How do you hold on to a protein surface crowded with charged side chains? The site here, on a GNAT family N-acetyltransferase from Lactobacillaceae, is a patch of strands and loops where glutamates mingle with arginines and phenylalanines. Charged groups are comfortable in water, so a binder that covers them has to offer something in return.

The target sequence is: MEIKSSNSLESSVYKDALALRKEVFIMEQGVSLELEVAGEKGPLYFTGYLDELPVATARAFEEEPGVWHIQRVAVKKEHRGQGLASELLNGIEVSARDHKINTLTLGAQDQAQAFYKKLGYQVVGEGFMEAGIAHHRMDKSLLS

The binder is a nanobody, and it starts as: EVQLVESGGGLVQAGGSLRLSCVASGITISYRTMAWYRQPPGNERDWVATISPGETRYADSVKGRFTVSRDNAKNTLYLQMNSLEPEDTATYYCWDPENLIWGQGTLVTVSS

In silico complex, binder last:
């Protein structure tokens, strides 16, 4: 999978990321379009391509010096179960190191912890509820 | 339009306390990462504190003296500053790192 990134809302990377998010979150999950696209300026967007077809996306923003928060991870339904989310997250890790980032963080559903633990993330802090689902923050140190 | 507006700054004696407020409009701050930064006179902005779902984090220089919190019903972020020192003199900014939106800032002056 070829992974491209951009922070420009005019880029094909962003436009492809938005199309995937609409397909996954709006069409499958029923999230409001207005809420999904509010405040799109800021994050670095990542889109993964198979033969120029956008199949996976995420975004990252620097929440504090040296810490990136990863959000909006989506994989096209027809391409799930092929390790594309892991490949995308590994690509984001490479980009984070190039940006002098020391820590990756995300809010994981508790049932998804095993997936992130295999990628080197660890649970931190207290649990919280979001949309009726239990979550924990999970961090991965990029030091050494 | 998205705006962050800080208030509560002023002149305070060393050892005193202040509570800063940041009222958000055009966005909802519930379940978002929000932060406080400060800019001492003639210096760059320094990270002070971050609030995320399930976690708060502080710069070492303010840990134990400052507390970040939020009121989701009022869409307001707070910074409680206790045991203030002259080195805490700065313009304090509310920050939405997800959207790259800064507040206008509120000046805190701590006199010895």
């Amino acid at each position: 999978m070829e992974i491209k990134s951009s922070n420009s809302l005019e880029s094909s990377v962003y436009k492809d990321a938005l199309a995937l998010r609409k397909e996954v979150f709006i069409m499958e999950q029923g999230v409001s379009l207005e809420l999904e696209v509010a405040g799109e300026k800021g994050p670095l967007y990542f889109t993964g391509y198979l033969d120029e077809l956008p199949v996976a996306t995420a975004r990252a923003f620097e929440e504090e010096p040296g810490v990136w928060h990863i959000q909006r991870v989506a994989v096209k339904k027809e391409h799930r179960g092929q390790g594309l989310a892991s490949e995308l997250l590994n690509g984001i890790e490479v980009s984070a190191r190039d940006h002098k980032i020391n820590t990756l963080t995300l809010g994981a559903q508790d049932q998804a912890q095993a997936f992130y633990k295999k990628l080197g993330y660890q649970v931190v802090g207290e649990g919280f509820m979001e949309a009726g689902i239990a979550h924990h923050r999970m961090d991965k140190s990029l030091l050494s | 339009e998205v705006q962050l507006v800080e208030s509560g700054g002023g002149l305070v004696q060393a050892g005193g306390s202040l509570r800063l407020s940041c009222v958000a409009s055009g966005i909802t701050i519930s379940y978002r990462t929000m932060a406080w930064y400060r800019q001492p006179p003639g210096n760059e902005r320094d990270w002070v504190a971050t609030i995320s779902p399930g976690e708060t984090r502080y710069a070492d220089s303010v840990k134990g003296r400052f507390t970040v919190s939020r009121d989701n019903a009022k869409n307001t972020l707070y910074l409680q500053m206790n045991s203030l020192e002259p080195e805490d003199t700065a313009t304090y900014y509310c920050w939405d790192p997800e959207n790259l939106i800064w507040g206008q800032g509120t000046l805190v002056t701590v006199s010895s």

Every structure and outcome here is computed, and nothing has been measured. Residues are numbered sequentially along each chain, without an antibody numbering scheme.

In the starting model, the nanobody touches the target with all three binding loops, CDR1 to CDR3, and with framework residue Trp47. Each candidate makes one swap in the baseline, the best design so far, and is compared with it.

Candidate T33G is predicted to lower affinity sharply. In CDR1, Thr33 rests against the target's Phe61 and Glu63 and hydrogen-bonds to that glutamate. Glycine has no side chain for either job, which may be why the nanobody can no longer be placed reliably.

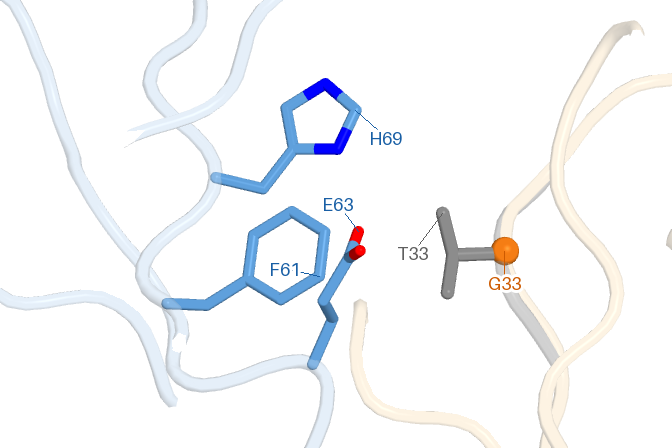
T33G overlaid on the baseline pose, with the old side chain in gray, the new residue in orange, and target residues Phe61, Glu63 and His69 in blue. Here and below, any dashes link polar atoms that lie close in one sampled model; the description keeps to bonds found in a majority of the models.

What E98G does to predicted binding is weaken it greatly. Glu98, in CDR3, forms a salt bridge with the target's Arg59, lies against its Phe61 and hydrogen-bonds to its Gln71. Glycine removes that whole side chain and loosens the backbone too, and no convincing complex emerges.

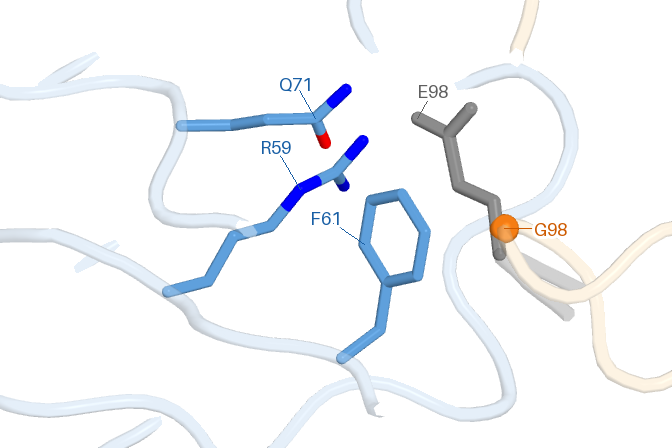
E98G overlaid on the baseline pose, with target residues Arg59, Phe61 and Gln71.

The modelled effect of G54L on binding is severely detrimental. Gly54, in CDR2, makes a backbone-to-backbone hydrogen bond with the target's Glu126, whereas the leucine version has no dependable pose. Glycine allows close approaches and backbone angles that other residues resist, and either could matter here.

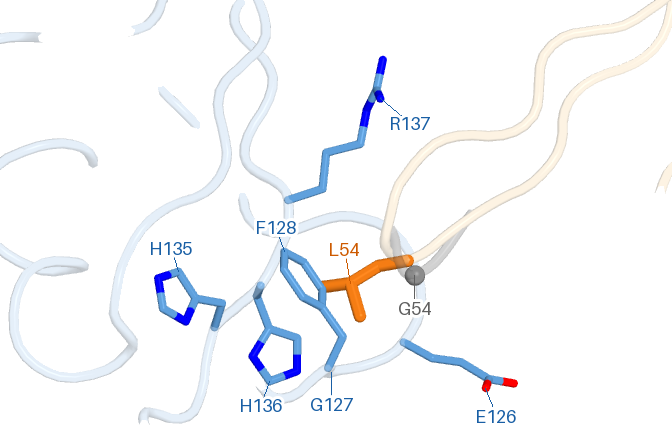
G54L overlaid on the baseline pose, near target residues Glu126, Phe128 and Arg137.

Taken on its own, E98N appears to disfavor binding strongly in the prediction, leaving the pose uncertain. Asparagine can still form hydrogen bonds, but it is a carbon shorter than glutamate. From CDR3, it may be unable to lie along the target's Phe61 and still reach Gln71.

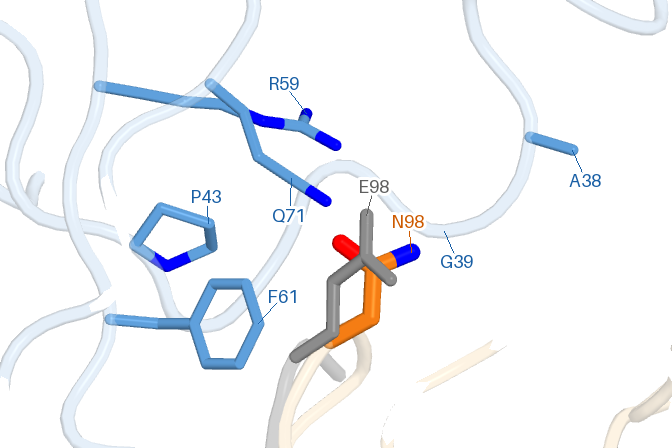
E98N overlaid on the baseline pose, near target residues Arg59, Phe61 and Gln71.

In the G54T candidate, the computed interaction is much weaker. There is no longer a trustworthy pose to support the backbone bond from CDR2 to the target's Glu126. Threonine is smaller and more polar than leucine, so their shared result suggests that this spot has little tolerance for a side chain.

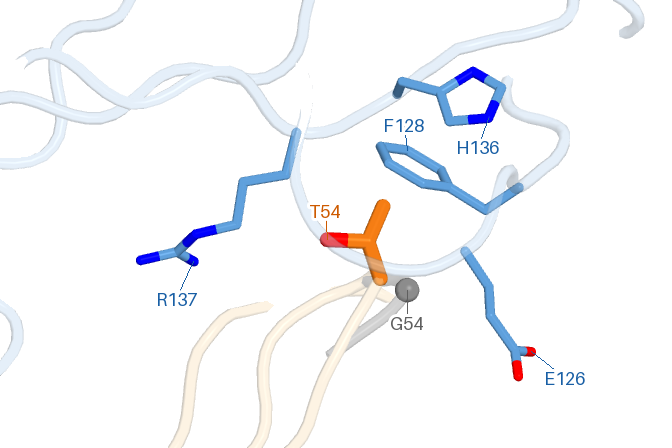
G54T overlaid on the baseline pose, with target residues Glu126, Phe128, His136 and Arg137.

With T50M, the nanobody is expected to grip far worse. Thr50, in CDR2, hydrogen-bonds to the target's Glu64. Methionine is longer and has no hydroxyl, probably a poor match for this acidic patch, though the modelled complex is too doubtful to show where it goes.

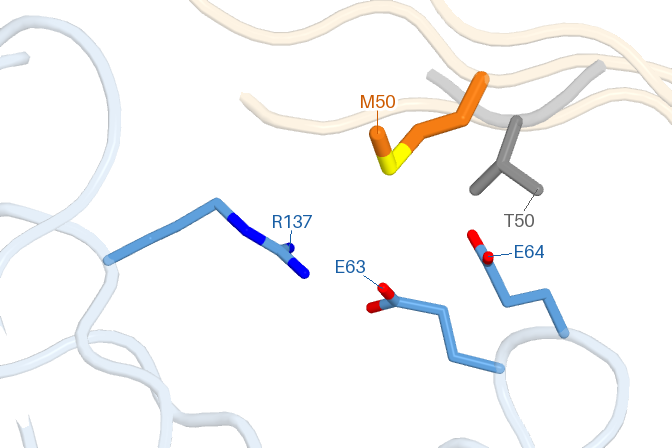
T50M with target residues Glu63, Glu64 and Arg137.

Candidate N99D comes out of the prediction as strongly affinity-lowering, with no settled binding mode. Asn99, in CDR3, simply touches the target's Gly39, which does little to explain the result. Aspartate has nearly the same shape, so its negative charge, near a target loop that carries Glu40, is a possible cause.

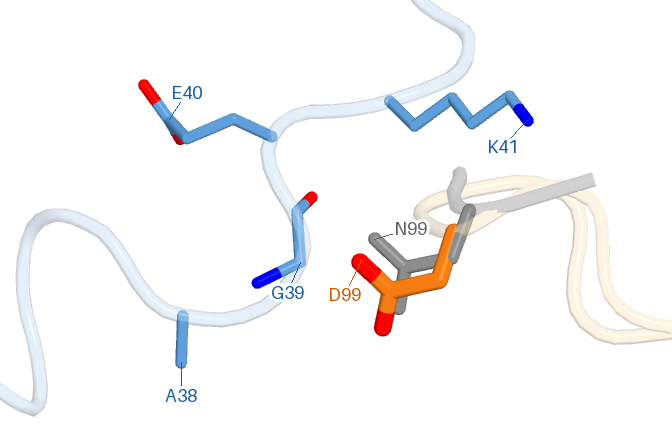
N99D overlaid on the baseline pose, with target residues Ala38, Gly39, Glu40 and Lys41.

What S52Y does is greatly weaken modelled binding. The small hydroxyl of Ser52, in CDR2, hydrogen-bonds to the target's Arg137. Tyrosine carries its hydroxyl at the far end of a large ring, which probably overshoots that partner or crowds the interface, and the nanobody's placement becomes unreliable.

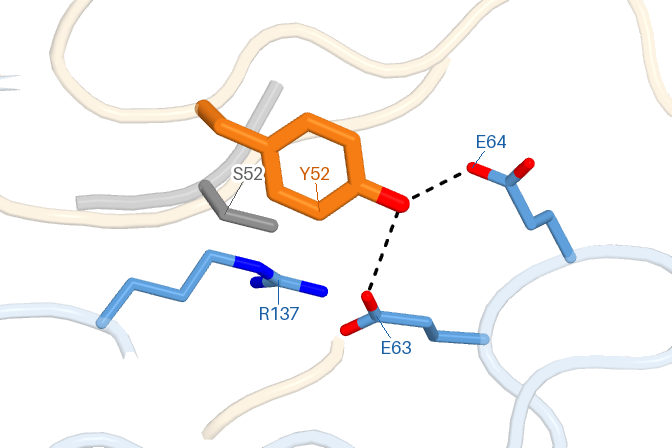
S52Y with target residues Glu63, Glu64 and Arg137.

The effect of R57H on predicted binding is very unfavorable. Arg57, in CDR2, lies alongside the target's Glu64 and forms a salt bridge with it. Histidine is shorter and mostly uncharged at neutral pH, so it is unlikely to sustain that pairing, and no clear docking position is found.

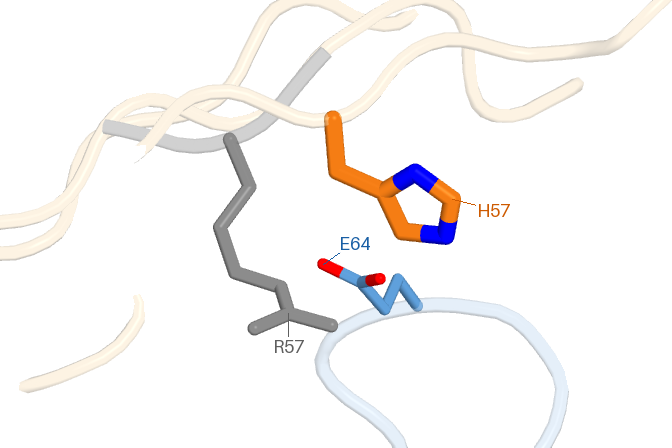
R57H with target residue Glu64.

By itself, E98R appears to count heavily against binding in the model. It puts a longer, positive side chain in CDR3 where glutamate pairs with the target's Arg59. Repulsion between the arginines is plausible, as is a poor fit by the target's Phe61 and Gln71, but the pose is too uncertain to tell.

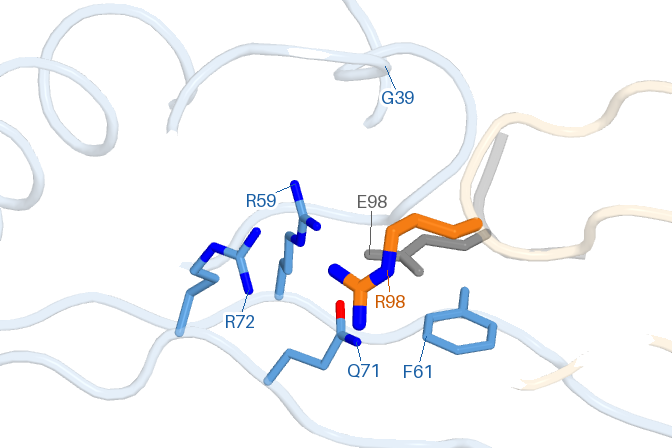
E98R overlaid on the baseline pose, near target residues Arg59, Phe61, Gln71 and Arg72.

In the P97D candidate, the predicted interaction is drastically weakened and loses its defined geometry. Pro97, in CDR3, nestles against the target's Phe61 and Glu63. Aspartate trades a rigid, nonpolar ring for a negative charge, which is probably unwelcome beside an aromatic ring and another acid.

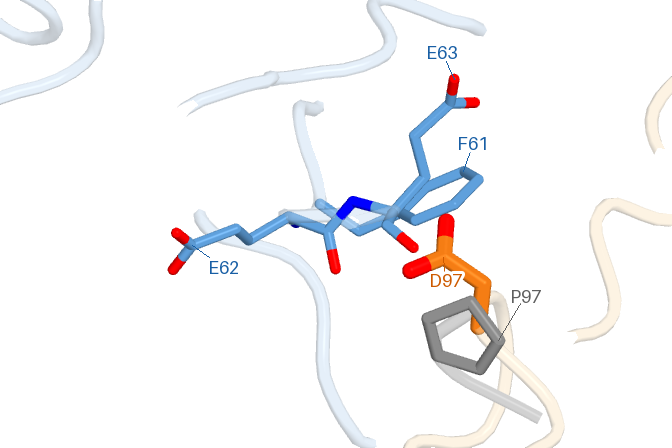
P97D overlaid on the baseline pose, with target residues Phe61, Glu62 and Glu63.

With P97E, the computed grip is also far worse. Glutamate reaches farther than aspartate, yet no credible arrangement replaces proline's contacts with the target's Phe61 and Glu63. Both acids add charge and remove a backbone constraint, so these candidates cannot separate the two costs.

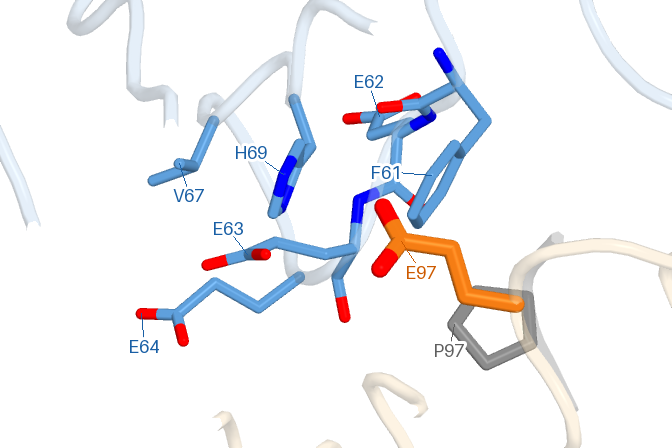
P97E overlaid on the baseline pose, near target residues Phe61, Glu63 and His69.

Candidate R57P is predicted to cut affinity steeply. Proline cannot reproduce arginine's salt bridge or its long contact with the target's Glu64, and its ring may also distort the CDR2 backbone. The model offers no firm position for this nanobody.

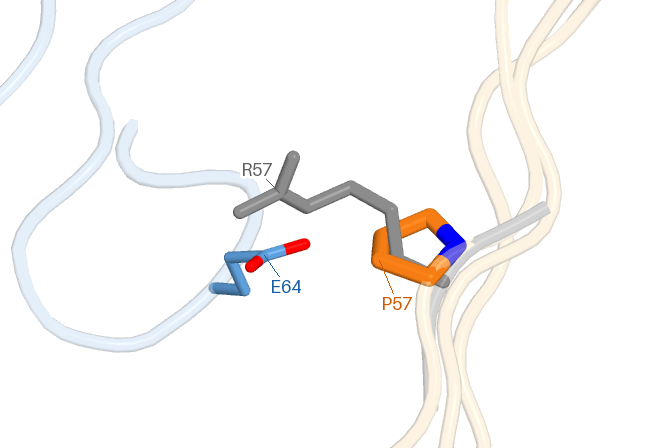
R57P overlaid on the baseline pose, with target residue Glu64.

What E98Q does to predicted binding is strengthen it greatly. Glutamine has glutamate's length but ends in a neutral amide. It gives up the salt bridge to the target's Arg59 while keeping the contact with Phe61 and the hydrogen bond to Gln71. It also settles against the target's Gly39, and its backbone now hydrogen-bonds to the backbone of Lys41 and Gly42.

Other binder residues adjust. Leu100 gains contact with the target's Lys41, and Thr50 meets the target's Glu63 and hydrogen-bonds to its backbone, while Asn99 lets go of the target's Gly39. Given the glycine, asparagine and arginine results, a reasonable reading is that this position needs a particular reach, and that shedding the charge lets CDR3 sit closer. E98Q joins the baseline.

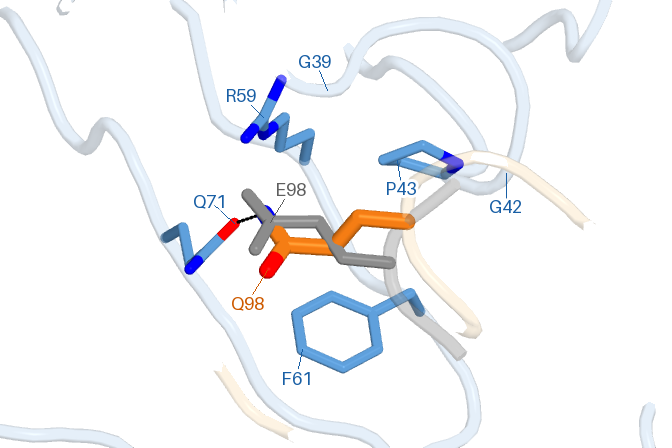
E98Q with target residues Gly39, Gly42, Arg59, Phe61 and Gln71.

The modelled effect of E55R on binding is favorable. In CDR2, Glu55 forms a salt bridge with the target's Arg137 but sits close to its like-charged Asp139. Arginine reverses those relationships, bridging to Asp139 and also to the target's Glu63 and Glu64, while resting against Thr105 and Arg137.

The backbone of the binder's Pro53 gains a hydrogen bond to the target's Arg137 as well. Bringing arginines together presumably has a cost, but the surrounding acids seem to more than repay it. The baseline now carries E55R/E98Q.

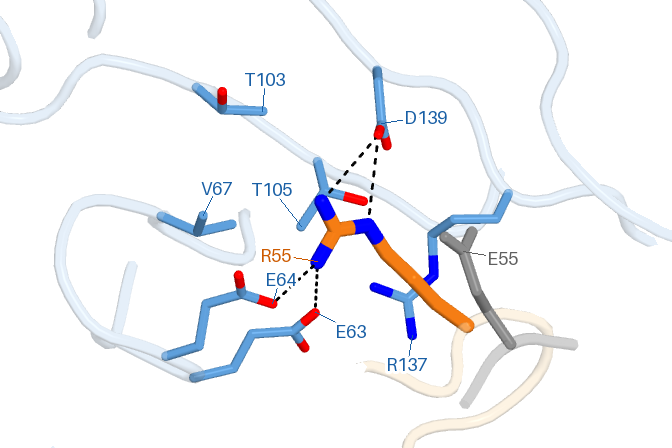
E55R with target residues Glu63, Glu64, Thr105, Arg137 and Asp139.

As a lone swap on this baseline, T33L appears to disfavor computed binding strongly, and the pose becomes doubtful. Leucine offers nonpolar surface to the target's Phe61 but cannot make threonine's hydrogen bond to Glu63. Since glycine also fares badly, this CDR1 position seems to need a compact side chain with a hydroxyl.

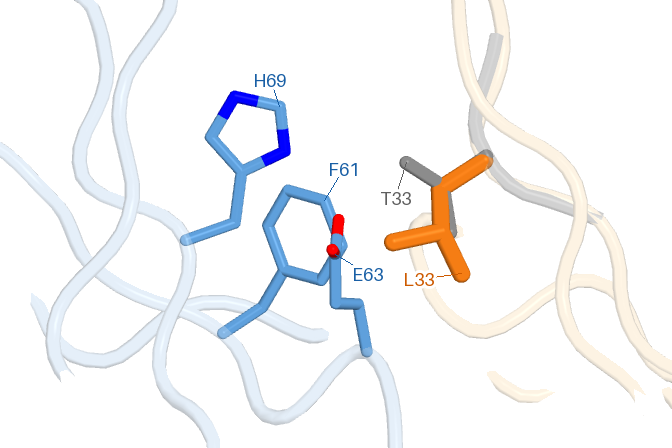
T33L overlaid on the baseline pose, with target residues Phe61, Glu63 and His69.

In the R57Y candidate, the predicted interaction is far weaker, with no well-defined complex. Tyrosine supplies bulk and a hydrogen-bond donor but cannot form a salt bridge with the target's Glu64. Together with histidine and proline, it points to a need for a long, positive side chain at this CDR2 position.

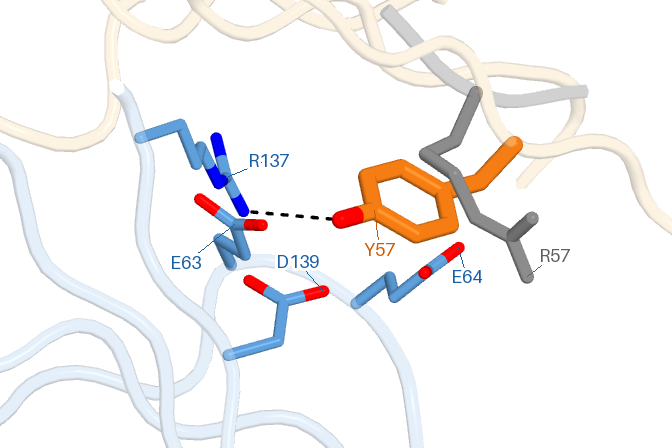
R57Y with target residues Glu63, Glu64, Arg137 and Asp139.

With Q98F, the nanobody is expected to grip worse. The ring keeps glutamine's contacts with the target's Gly39 and Phe61 and adds Glu40, Pro43 and Arg59. The backbone bond to the target's Gly42 survives, but the hydrogen bonds to Lys41 and Gln71 go. Elsewhere, the binder's Pro97 comes up against the target's Glu63 as Thr50 stops leaning on it. Broader contact apparently cannot make up for the lost hydrogen bonds, so Gln98 stays.

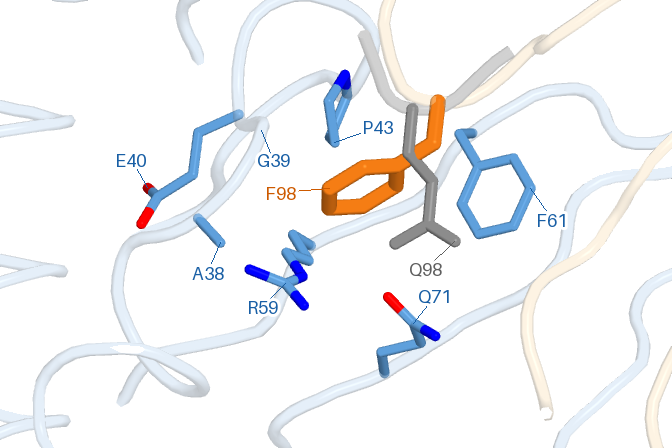
Q98F with target residues Gly39, Glu40, Pro43, Arg59, Phe61 and Gln71.

The best design overall is E55R/E98Q, which has a confidently modelled interface and is predicted to bind far better than the starting nanobody.

Its sequence is: EVQLVESGGGLVQAGGSLRLSCVASGITISYRTMAWYRQPPGNERDWVATISPGRTRYADSVKGRFTVSRDNAKNTLYLQMNSLEPEDTATYYCWDPQNLIWGQGTLVTVSS

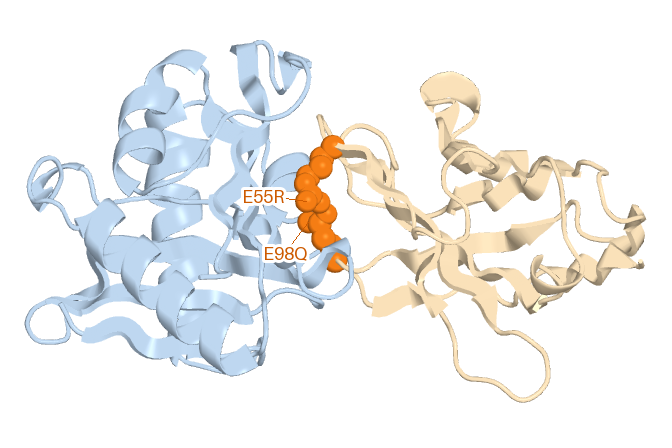
The whole final complex, with the target in pale blue, the binder in pale orange and the E55R/E98Q side chains as orange spheres.

For this target, the predictions favor long, positive side chains facing its acidic cluster of Glu63, Glu64 and Asp139, supplied by arginines at binder positions 55 and 57. At binder position 98 they favor neutral glutamine, long enough to lie against the target's Phe61 and reach Gln71 while its backbone pairs with the target's Lys41 and Gly42.

Around these, they favor small hydroxyl-bearing residues on the binder, with Thr33, Thr50 and Ser52 hydrogen-bonding to the target's Glu63, and Ser52 also to its Arg137. Gly54, Pro97 and Asn99 in the binder's loops are preferred over the alternatives tried. The binder's Trp47, Pro53 and Leu100 add nonpolar contact, though no swap tests them.

The changes to avoid, by these predictions, are extra bulk at binder positions 33, 50, 52 and 54, removal of the side chain at 33, acids at 97 or 99, loss of the positive charge at 57, and a shorter, charged or aromatic residue at 98. An existing salt bridge is not always worth keeping: both predicted gains give one up for a side chain that seems to suit its whole neighborhood better.